Researcher: The target is a bacterial P-II family nitrogen regulator, with this sequence: MSELSKVEIITGMSKFTNLKAALSRAGVRGITVTQVLGCGIEKGTREYEVEEGYEMELLPKQQISIVVESDKVDEIVELVKQELYTGHIGDGKIFVYKIDNVIRVRTGDEGAEAL

The starting design is a minibinder of 73 residues: GMLVTLNRRQMRRISRLFRREGQKYERAAREDPSLSPQQAREARAAARSVRRIELGYLNASKQTPALTVPVVQ

The two are predicted to dock like this:
């Protein structure tokens, strides 16, 4: 079986439209988007709040999930970095997970064929 | 993922934050000339999705003193 990876992106909600367009141009289909709360691991920026080290900030974020063949991961990661990068806190995070399989329920297709 | 328990004030604050994000999508759909018609439709759909979440937190603040929700890092 071809190796598959899930790429999960956590970012601010304003970046989504451009990010989705870029992923589509790169041939990515099957994007799942979830609106979530981010716990301020980066403590939010001082641009948004006056805070001290123990104050937790919860901010709206988007969690974007895609599945690609593992040999595409580096290309996708670079594309996402280019779209999200500002150099400021809040640019987001990319998580990459190896996954064992994908199965399309309707057809029984598995692996890359189910993408 | 971790769980956080919100009080009523925190629920209302989060509702307002989602409201502001939804307003950005609505403004983009209405005013951004670089969006294709499809992109504008997607922005309006995103605004509707965000508004449902906004109202969910606002309504919860009226119904309960505490709400436990998942958060991401």
């Amino acid at each position: 079986m071809s190796e598959l990876s899930k790429v999960e992106i956590i970012t601010g909600m304003s970046k989504f439209t451009n990010l989705k367009a870029a992923l589509s141009r790169a041939g990515v289909r099957g994007i799942t988007v979830t609106q979530v709360l981010g716990c301020g691991i980066e403590k939010g920026t001082r641009e948004y709040e006056v805070e001290e080290g123990y104050e937790m900030e919860l901010l709206p974020k988007q969690q974007i999930s895609i599945v690609v063949e593992s040999d595409k991961v580096d290309e996708i990661v670079e594309l996402v970095k280019q779209e999200l990068y500002t150099g400021h806190i809040g640019d987001g995070k990319i998580f990459v997970y190896k996954i064992d399989n994908v199965i399309r329920v309707r057809t029984g297709d598995e692996g890359a064929e189910a993408l | 993922g971790m769980l956080v328990t919100l009080n009523r004030r925190q629920m209302r604050r989060i509702s307002r934050l989602f409201r502001r994000e939804g307003q950005k999508y609505e403004r983009a759909a209405r005013e951004d000339p670089s969006l294709s018609p499809q992109q504008a439709r997607e922005a309006r759909a995103a605004a509707r999705s965000v508004r449902r979440i906004e109202l969910g937190y606002l309504n919860a603040s009226k119904q309960t003193p505490a709400l436990t929700v998942p958060v991401v890092q």

Where does it sit?

Modeller: Its two helices cover a largely hydrophobic patch around the target's Met13, Gln35, Leu37 and Pro60, while its second strand pairs with the target's backbone at Leu37 and Cys39. All structures and binding outcomes here are predictions, with no affinity measurements behind them.

Researcher: The first round is I53T, in helix 2. What happens?

Modeller: It is predicted to strengthen binding greatly and becomes the incumbent, the design that carries forward. The binder's Ile53 only rests against the target's Gln35, whereas threonine keeps that contact and adds a hydrogen bond. A small hydroxyl-bearing side chain probably suits the polar amide better. Nearby, the binder's Phe18 and Val50 also come into contact with that glutamine.

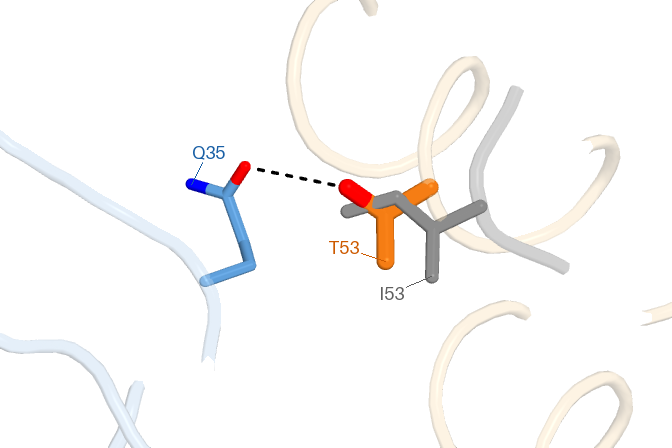
I53T beside the target's Gln35, with the old side chain gray, the new one orange and the target's residues blue. Throughout, dashed lines are the polar contacts of just the one model drawn; the text counts only contacts that most of the models share.

Researcher: What about Y57P, further along that helix?

Modeller: Expect it to hurt badly. The binder's Tyr57 lies against the target's Leu37, and with proline no reliable binding pose emerges. Proline removes the ring and tends to disrupt helices, so either effect could be responsible.

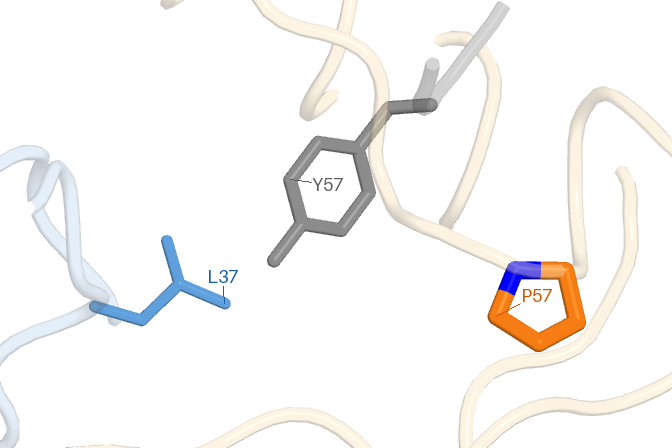
Y57P near the target's Leu37, with the variant overlaid on the earlier pose.

Researcher: And F18I, in helix 1?

Modeller: This mutation is predicted to weaken binding sharply. The binder's Phe18 spans the target's Gln35, Leu37 and Pro60, while the isoleucine variant cannot be placed with confidence. Although hydrophobic, a shorter, branched side chain probably cannot cover the same surface.

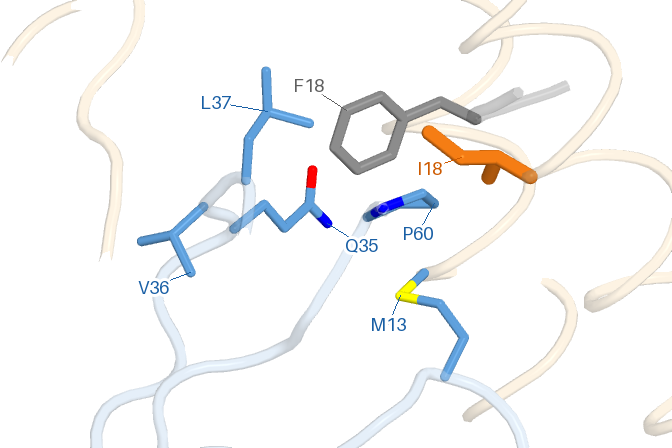
F18I among the target's Met13, Gln35, Leu37 and Pro60.

Researcher: How does Y57K fare?

Modeller: It is expected to hurt a great deal. A flexible, charged side chain replaces the ring on the target's Leu37, and the pose becomes uncertain. Lysine is comfortable in helices, which suggests that the tyrosine offers more than an intact backbone.

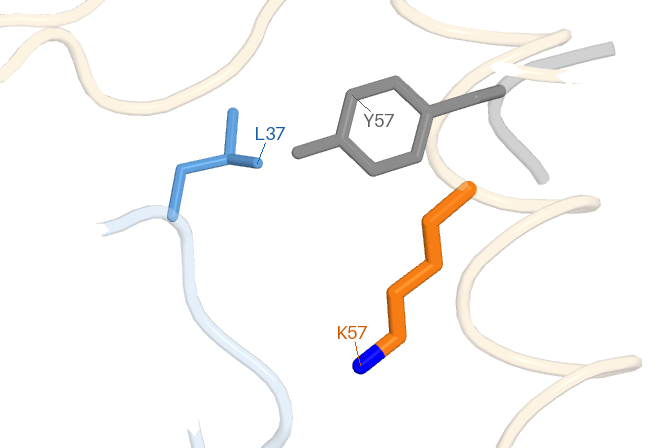
Y57K by the target's Leu37, with the variant superimposed on the earlier pose.

Researcher: What of I14M+V72I, in helix 1 and strand 2?

Modeller: Together they are predicted to weaken binding severely. In the incumbent, Ile14 touches the target's Leu37, and Val72 meets the target's Ile10 and Val36 while pairing with its strand. Both replacements remain hydrophobic, yet no dependable pose results. Shape may be the problem, but neither mutation can be singled out.

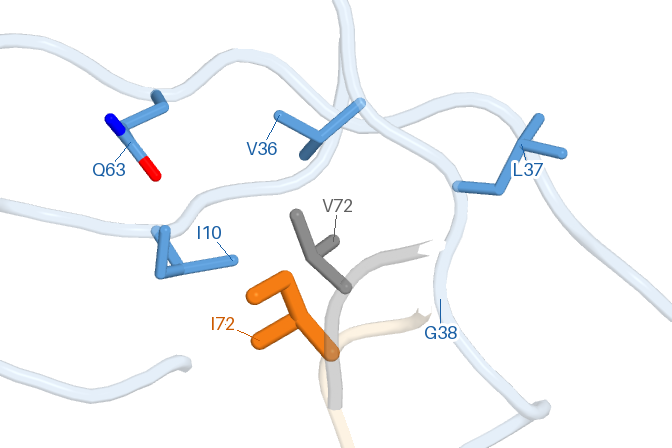
V72I with the target's Ile10, Val36 and Leu37.

Researcher: Does M2Q, in strand 1, change anything?

Modeller: Predicted binding stays about the same, so the incumbent remains. The binder's Met2 leans on the target's Met56, while glutamine finds no lasting partner. That contact appears dispensable.

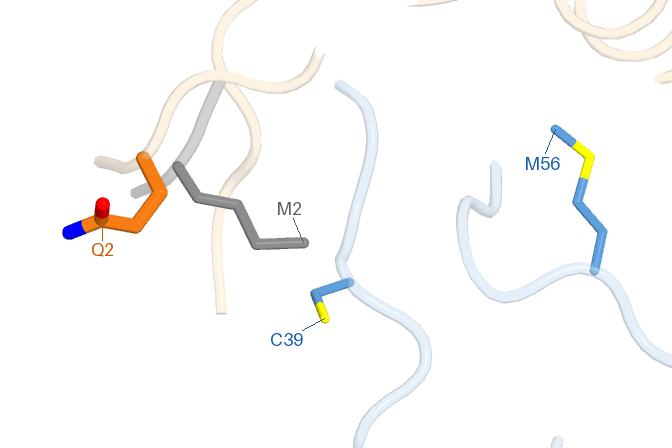
M2Q near the target's Cys39 and Met56.

Researcher: What does F18V do?

Modeller: It is expected to hurt substantially. Valine touches the target's Met13 and Pro60 but lacks the ring's contacts with Gln35 and Leu37. The binder shifts, losing the salt bridge from its Glu42 to the target's Lys20 and the hydrogen bond from its Ser49 to the target's Gln35. The ring may therefore help seat both helices.

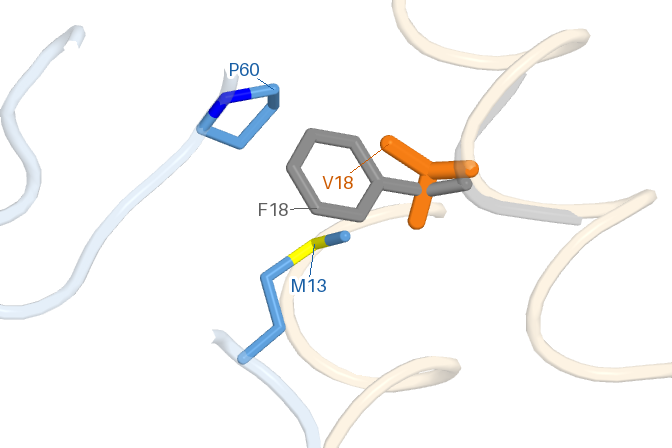
F18V with the target's Met13 and Pro60, the old binder overlaid on the new pose.

Researcher: And Y25F, in helix 1?

Modeller: That is predicted to strengthen binding, and it joins I53T in the incumbent. The binder's Tyr25 hydrogen-bonds to the backbone of the target's Met13. Phenylalanine gives up that bond but stays against the target's Met13 and Phe16. Perhaps the bond does not repay the cost of taking a hydroxyl out of water; the contacts alone do not explain the gain.

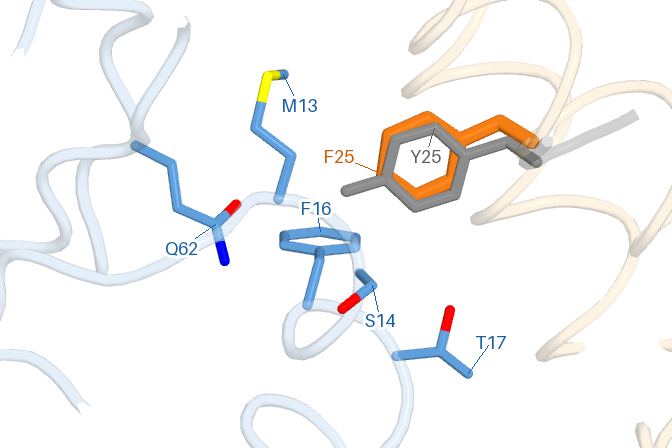
Y25F beside the target's Met13, Phe16 and Gln62.

Researcher: How about F18L+V72H?

Modeller: The pair is expected to hurt considerably. The binder's Leu18 retains the target's Met13, Gln35 and Pro60 but misses Leu37. Its His72 preserves the strand pairing and touches the target's Ile10 and Val36. The missing ring at 18 or the greater polarity at 72 could be to blame.

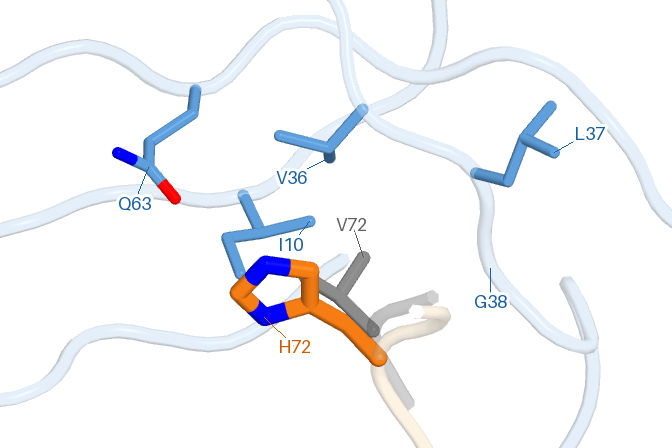
V72H alongside the target's Ile10, Val36 and Leu37.

Researcher: What comes of Q10R+V72Y, in helix 1 and strand 2?

Modeller: This combination is expected to help, and both mutations enter the incumbent. The binder's Gln10 only grazes the target's Glu55. The longer, positive arginine forms a salt bridge with it, lies along the target's Leu58 and hydrogen-bonds to the backbone of its Met56. The binder's Arg9 also gains a salt bridge to that glutamate. Its Tyr72 maintains the strand pairing and reaches the target's Ile10 as well as Val36. The credit belongs to the pair.

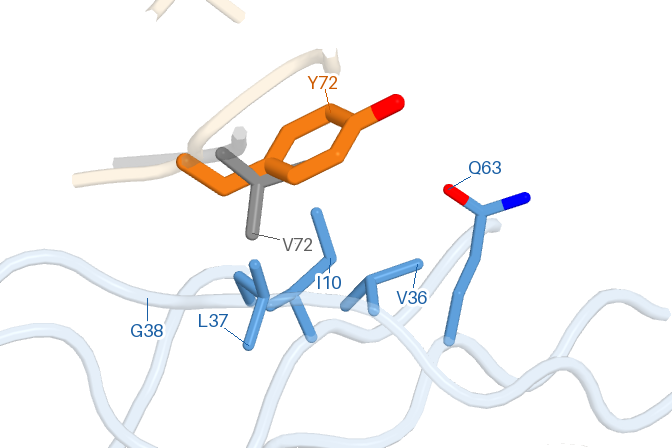
V72Y with the target's Ile10, Val36, Leu37 and Gln63.

Researcher: And V69F+Y72Q, both in strand 2?

Modeller: Binding is predicted to weaken greatly. The binder's Val69 has only a marginal contact with the target's Leu37, but its Tyr72 is paired with the target's strand. Neither replacement holds a stable contact, and the bridge from the binder's Arg9 to the target's Glu55 disappears. Even backbone pairing apparently depends on the side chains the strand carries.

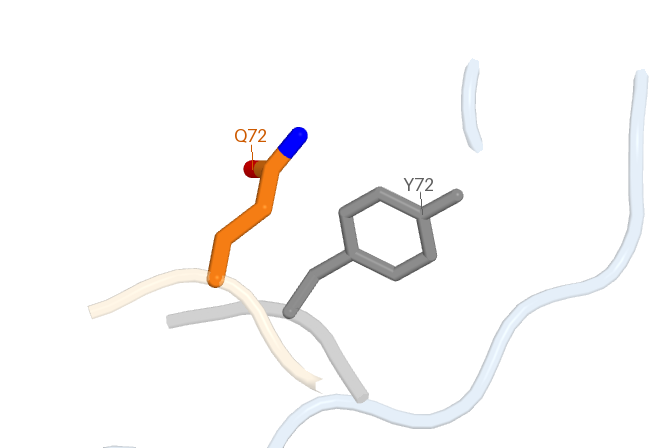
Y72Q, with the old binder superimposed on the new pose.

Researcher: What is the outlook for Y57I+Y72T?

Modeller: They are expected to hurt. The binder's Thr72 retains the tyrosine's partners and backbone bonds, but its Ile57 loses hold of the target's Leu37. That fits the earlier rounds at position 57, though the smaller side chain at 72 may contribute.

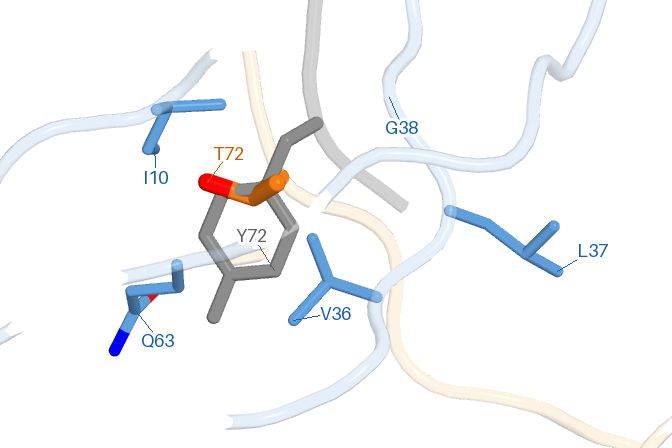
Y72T next to the target's Ile10, Val36 and Leu37.

Researcher: How does E21Y, in helix 1, compare?

Modeller: It is predicted to weaken binding. Glutamate and tyrosine both touch the target's Met13 and Pro60, so local contacts offer no explanation. Elsewhere, the binder's Ser49 loses its bond to the target's Gln35 while its Gln39 gains one to the target's Asn18, suggesting that the bulkier ring alters the fit.

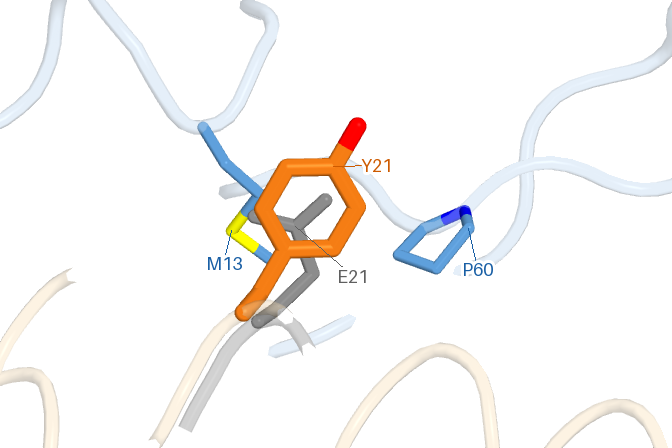
E21Y beside the target's Met13 and Pro60.

Researcher: What about F18W?

Modeller: It is expected neither to help nor to hurt, and the incumbent keeps Phe18. Tryptophan covers the same target residues, Met13, Gln35, Leu37 and Pro60, although some helix 2 contacts drop away. Set against the branched replacements, this points to a preference for a broad aromatic face.

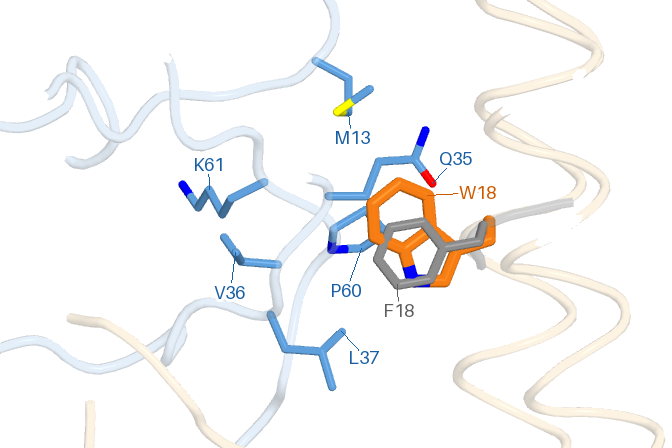
F18W among the target's Met13, Gln35, Leu37 and Pro60.

Researcher: And R9L+Q39D, one in each helix?

Modeller: These are predicted to weaken binding drastically. The incumbent's Arg9 bridges to the target's Glu55, and its Gln39 rests on the target's Thr17; the variant has no trustworthy pose. Leucine cannot form the bridge, and aspartate is shorter than glutamine and charged, but their effects cannot be separated.

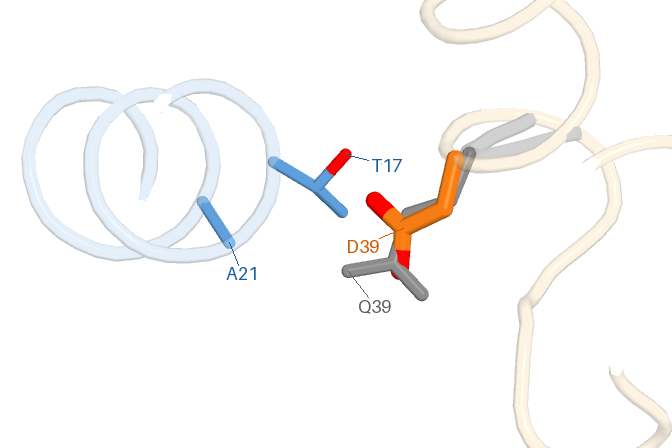
Q39D near the target's Thr17 and Ala21, with the variant placed on the earlier pose.

Researcher: What happens with V71F, in strand 2?

Modeller: Binding is predicted to be essentially unchanged, so valine stays. Both side chains meet the target's Leu37, Cys39 and Leu58, and the ring trades the target's Gly38 for Met56. The binder's Val4 picks up contacts that its Met2 and Arg10 lose, so gains and losses may cancel.

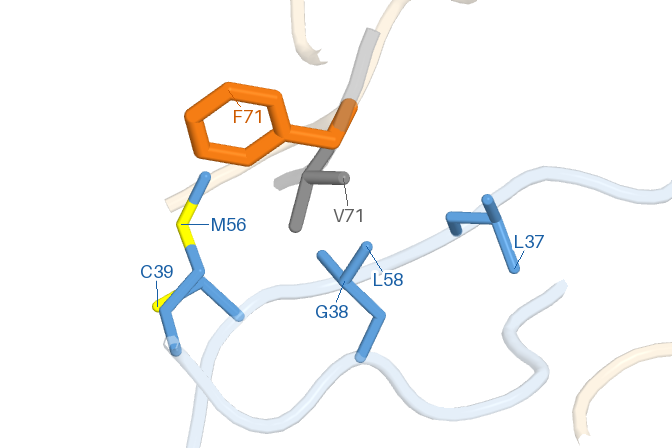
V71F with the target's Leu37, Gly38, Cys39, Met56 and Leu58.

Researcher: How about V4E+F18T, in strand 1 and helix 1?

Modeller: Expect them to hurt heavily. The binder's Val4 just brushes the target's Leu58, whereas its Phe18 covers the central patch, and the variant cannot be reliably positioned. Losing the ring is a plausible cause given the other rounds, but the new charge at position 4 may also matter.

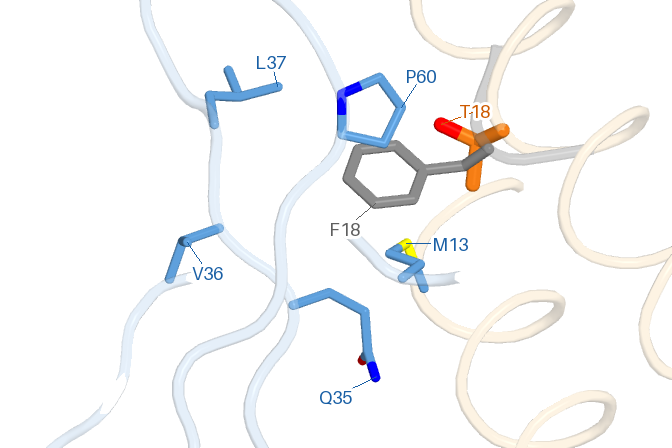
F18T by the target's Met13, Gln35, Leu37 and Pro60, with the variant overlaid on the earlier pose.

Researcher: And Y72F?

Modeller: No real change in binding is predicted, and tyrosine is retained. Phenylalanine makes the same contacts with the target's Ile10 and Val36 and the same backbone bonds, so the hydroxyl seems unnecessary.

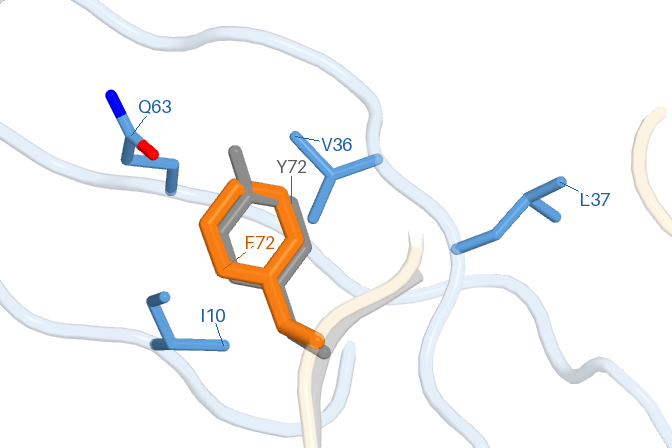
Y72F beside the target's Ile10, Val36, Leu37 and Gln63.

Researcher: What does Q39L do?

Modeller: It is expected to hurt. Leucine keeps the glutamine's contact with the target's Thr17 and adds its Ala21, so the contacts do not account for the decline. Touching more of the target does not guarantee stronger predicted binding.

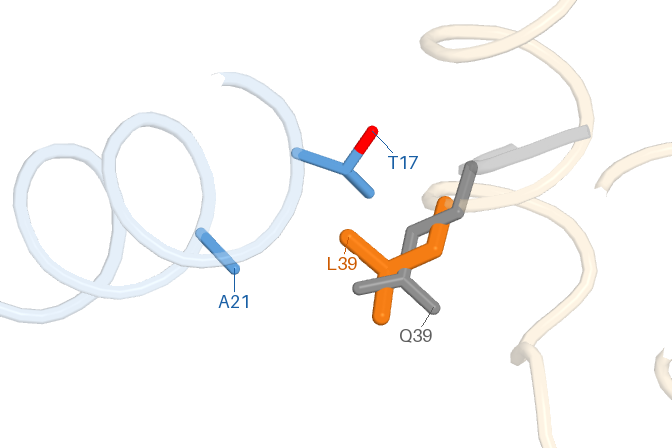
Q39L with the target's Thr17 and Ala21.

Researcher: Which design ranks highest overall?

Modeller: The one carrying Q10R+Y25F+I53T+V72Y, which has a confidently modelled interface and is predicted to bind far better than the start. Its sequence is: GMLVTLNRRRMRRISRLFRREGQKFERAAREDPSLSPQQAREARAAARSVRRTELGYLNASKQTPALTVPVYQ

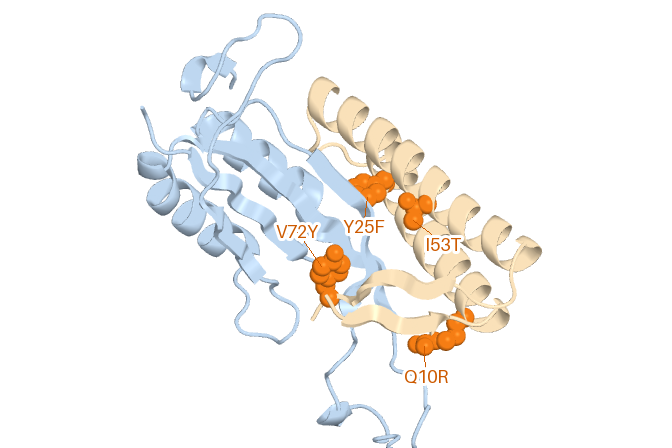
The whole final complex, with the target pale blue, the binder pale orange and side chains that differ from the start as orange spheres.

Researcher: So what does this target want from a binder?

Modeller: The predictions favor aromatic rings over its hydrophobic patch: phenylalanine or tryptophan at binder position 18, phenylalanine at 25 against the target's Met13 and Phe16, and tyrosine at 57 against its Leu37. They also favor hydrogen-bonding partners for the target's Gln35, with the binder's Thr53 alongside Ser49.

Around that patch, the best design matches charges, setting its Arg9 and Arg10 against the target's Glu55, its Arg13 against Glu57 and its Glu42 against Lys20. Its strand pairs with the target's Leu37 and Cys39, with valine or phenylalanine at binder position 71 and tyrosine or phenylalanine at 72, though the benefit of Tyr72 appears only together with Arg10.

In the binder, the predictions argue against smaller, nonaromatic residues at 18, proline or lysine at 57, tyrosine at 21, leucine at 39, and strand changes that undo the backbone pairing.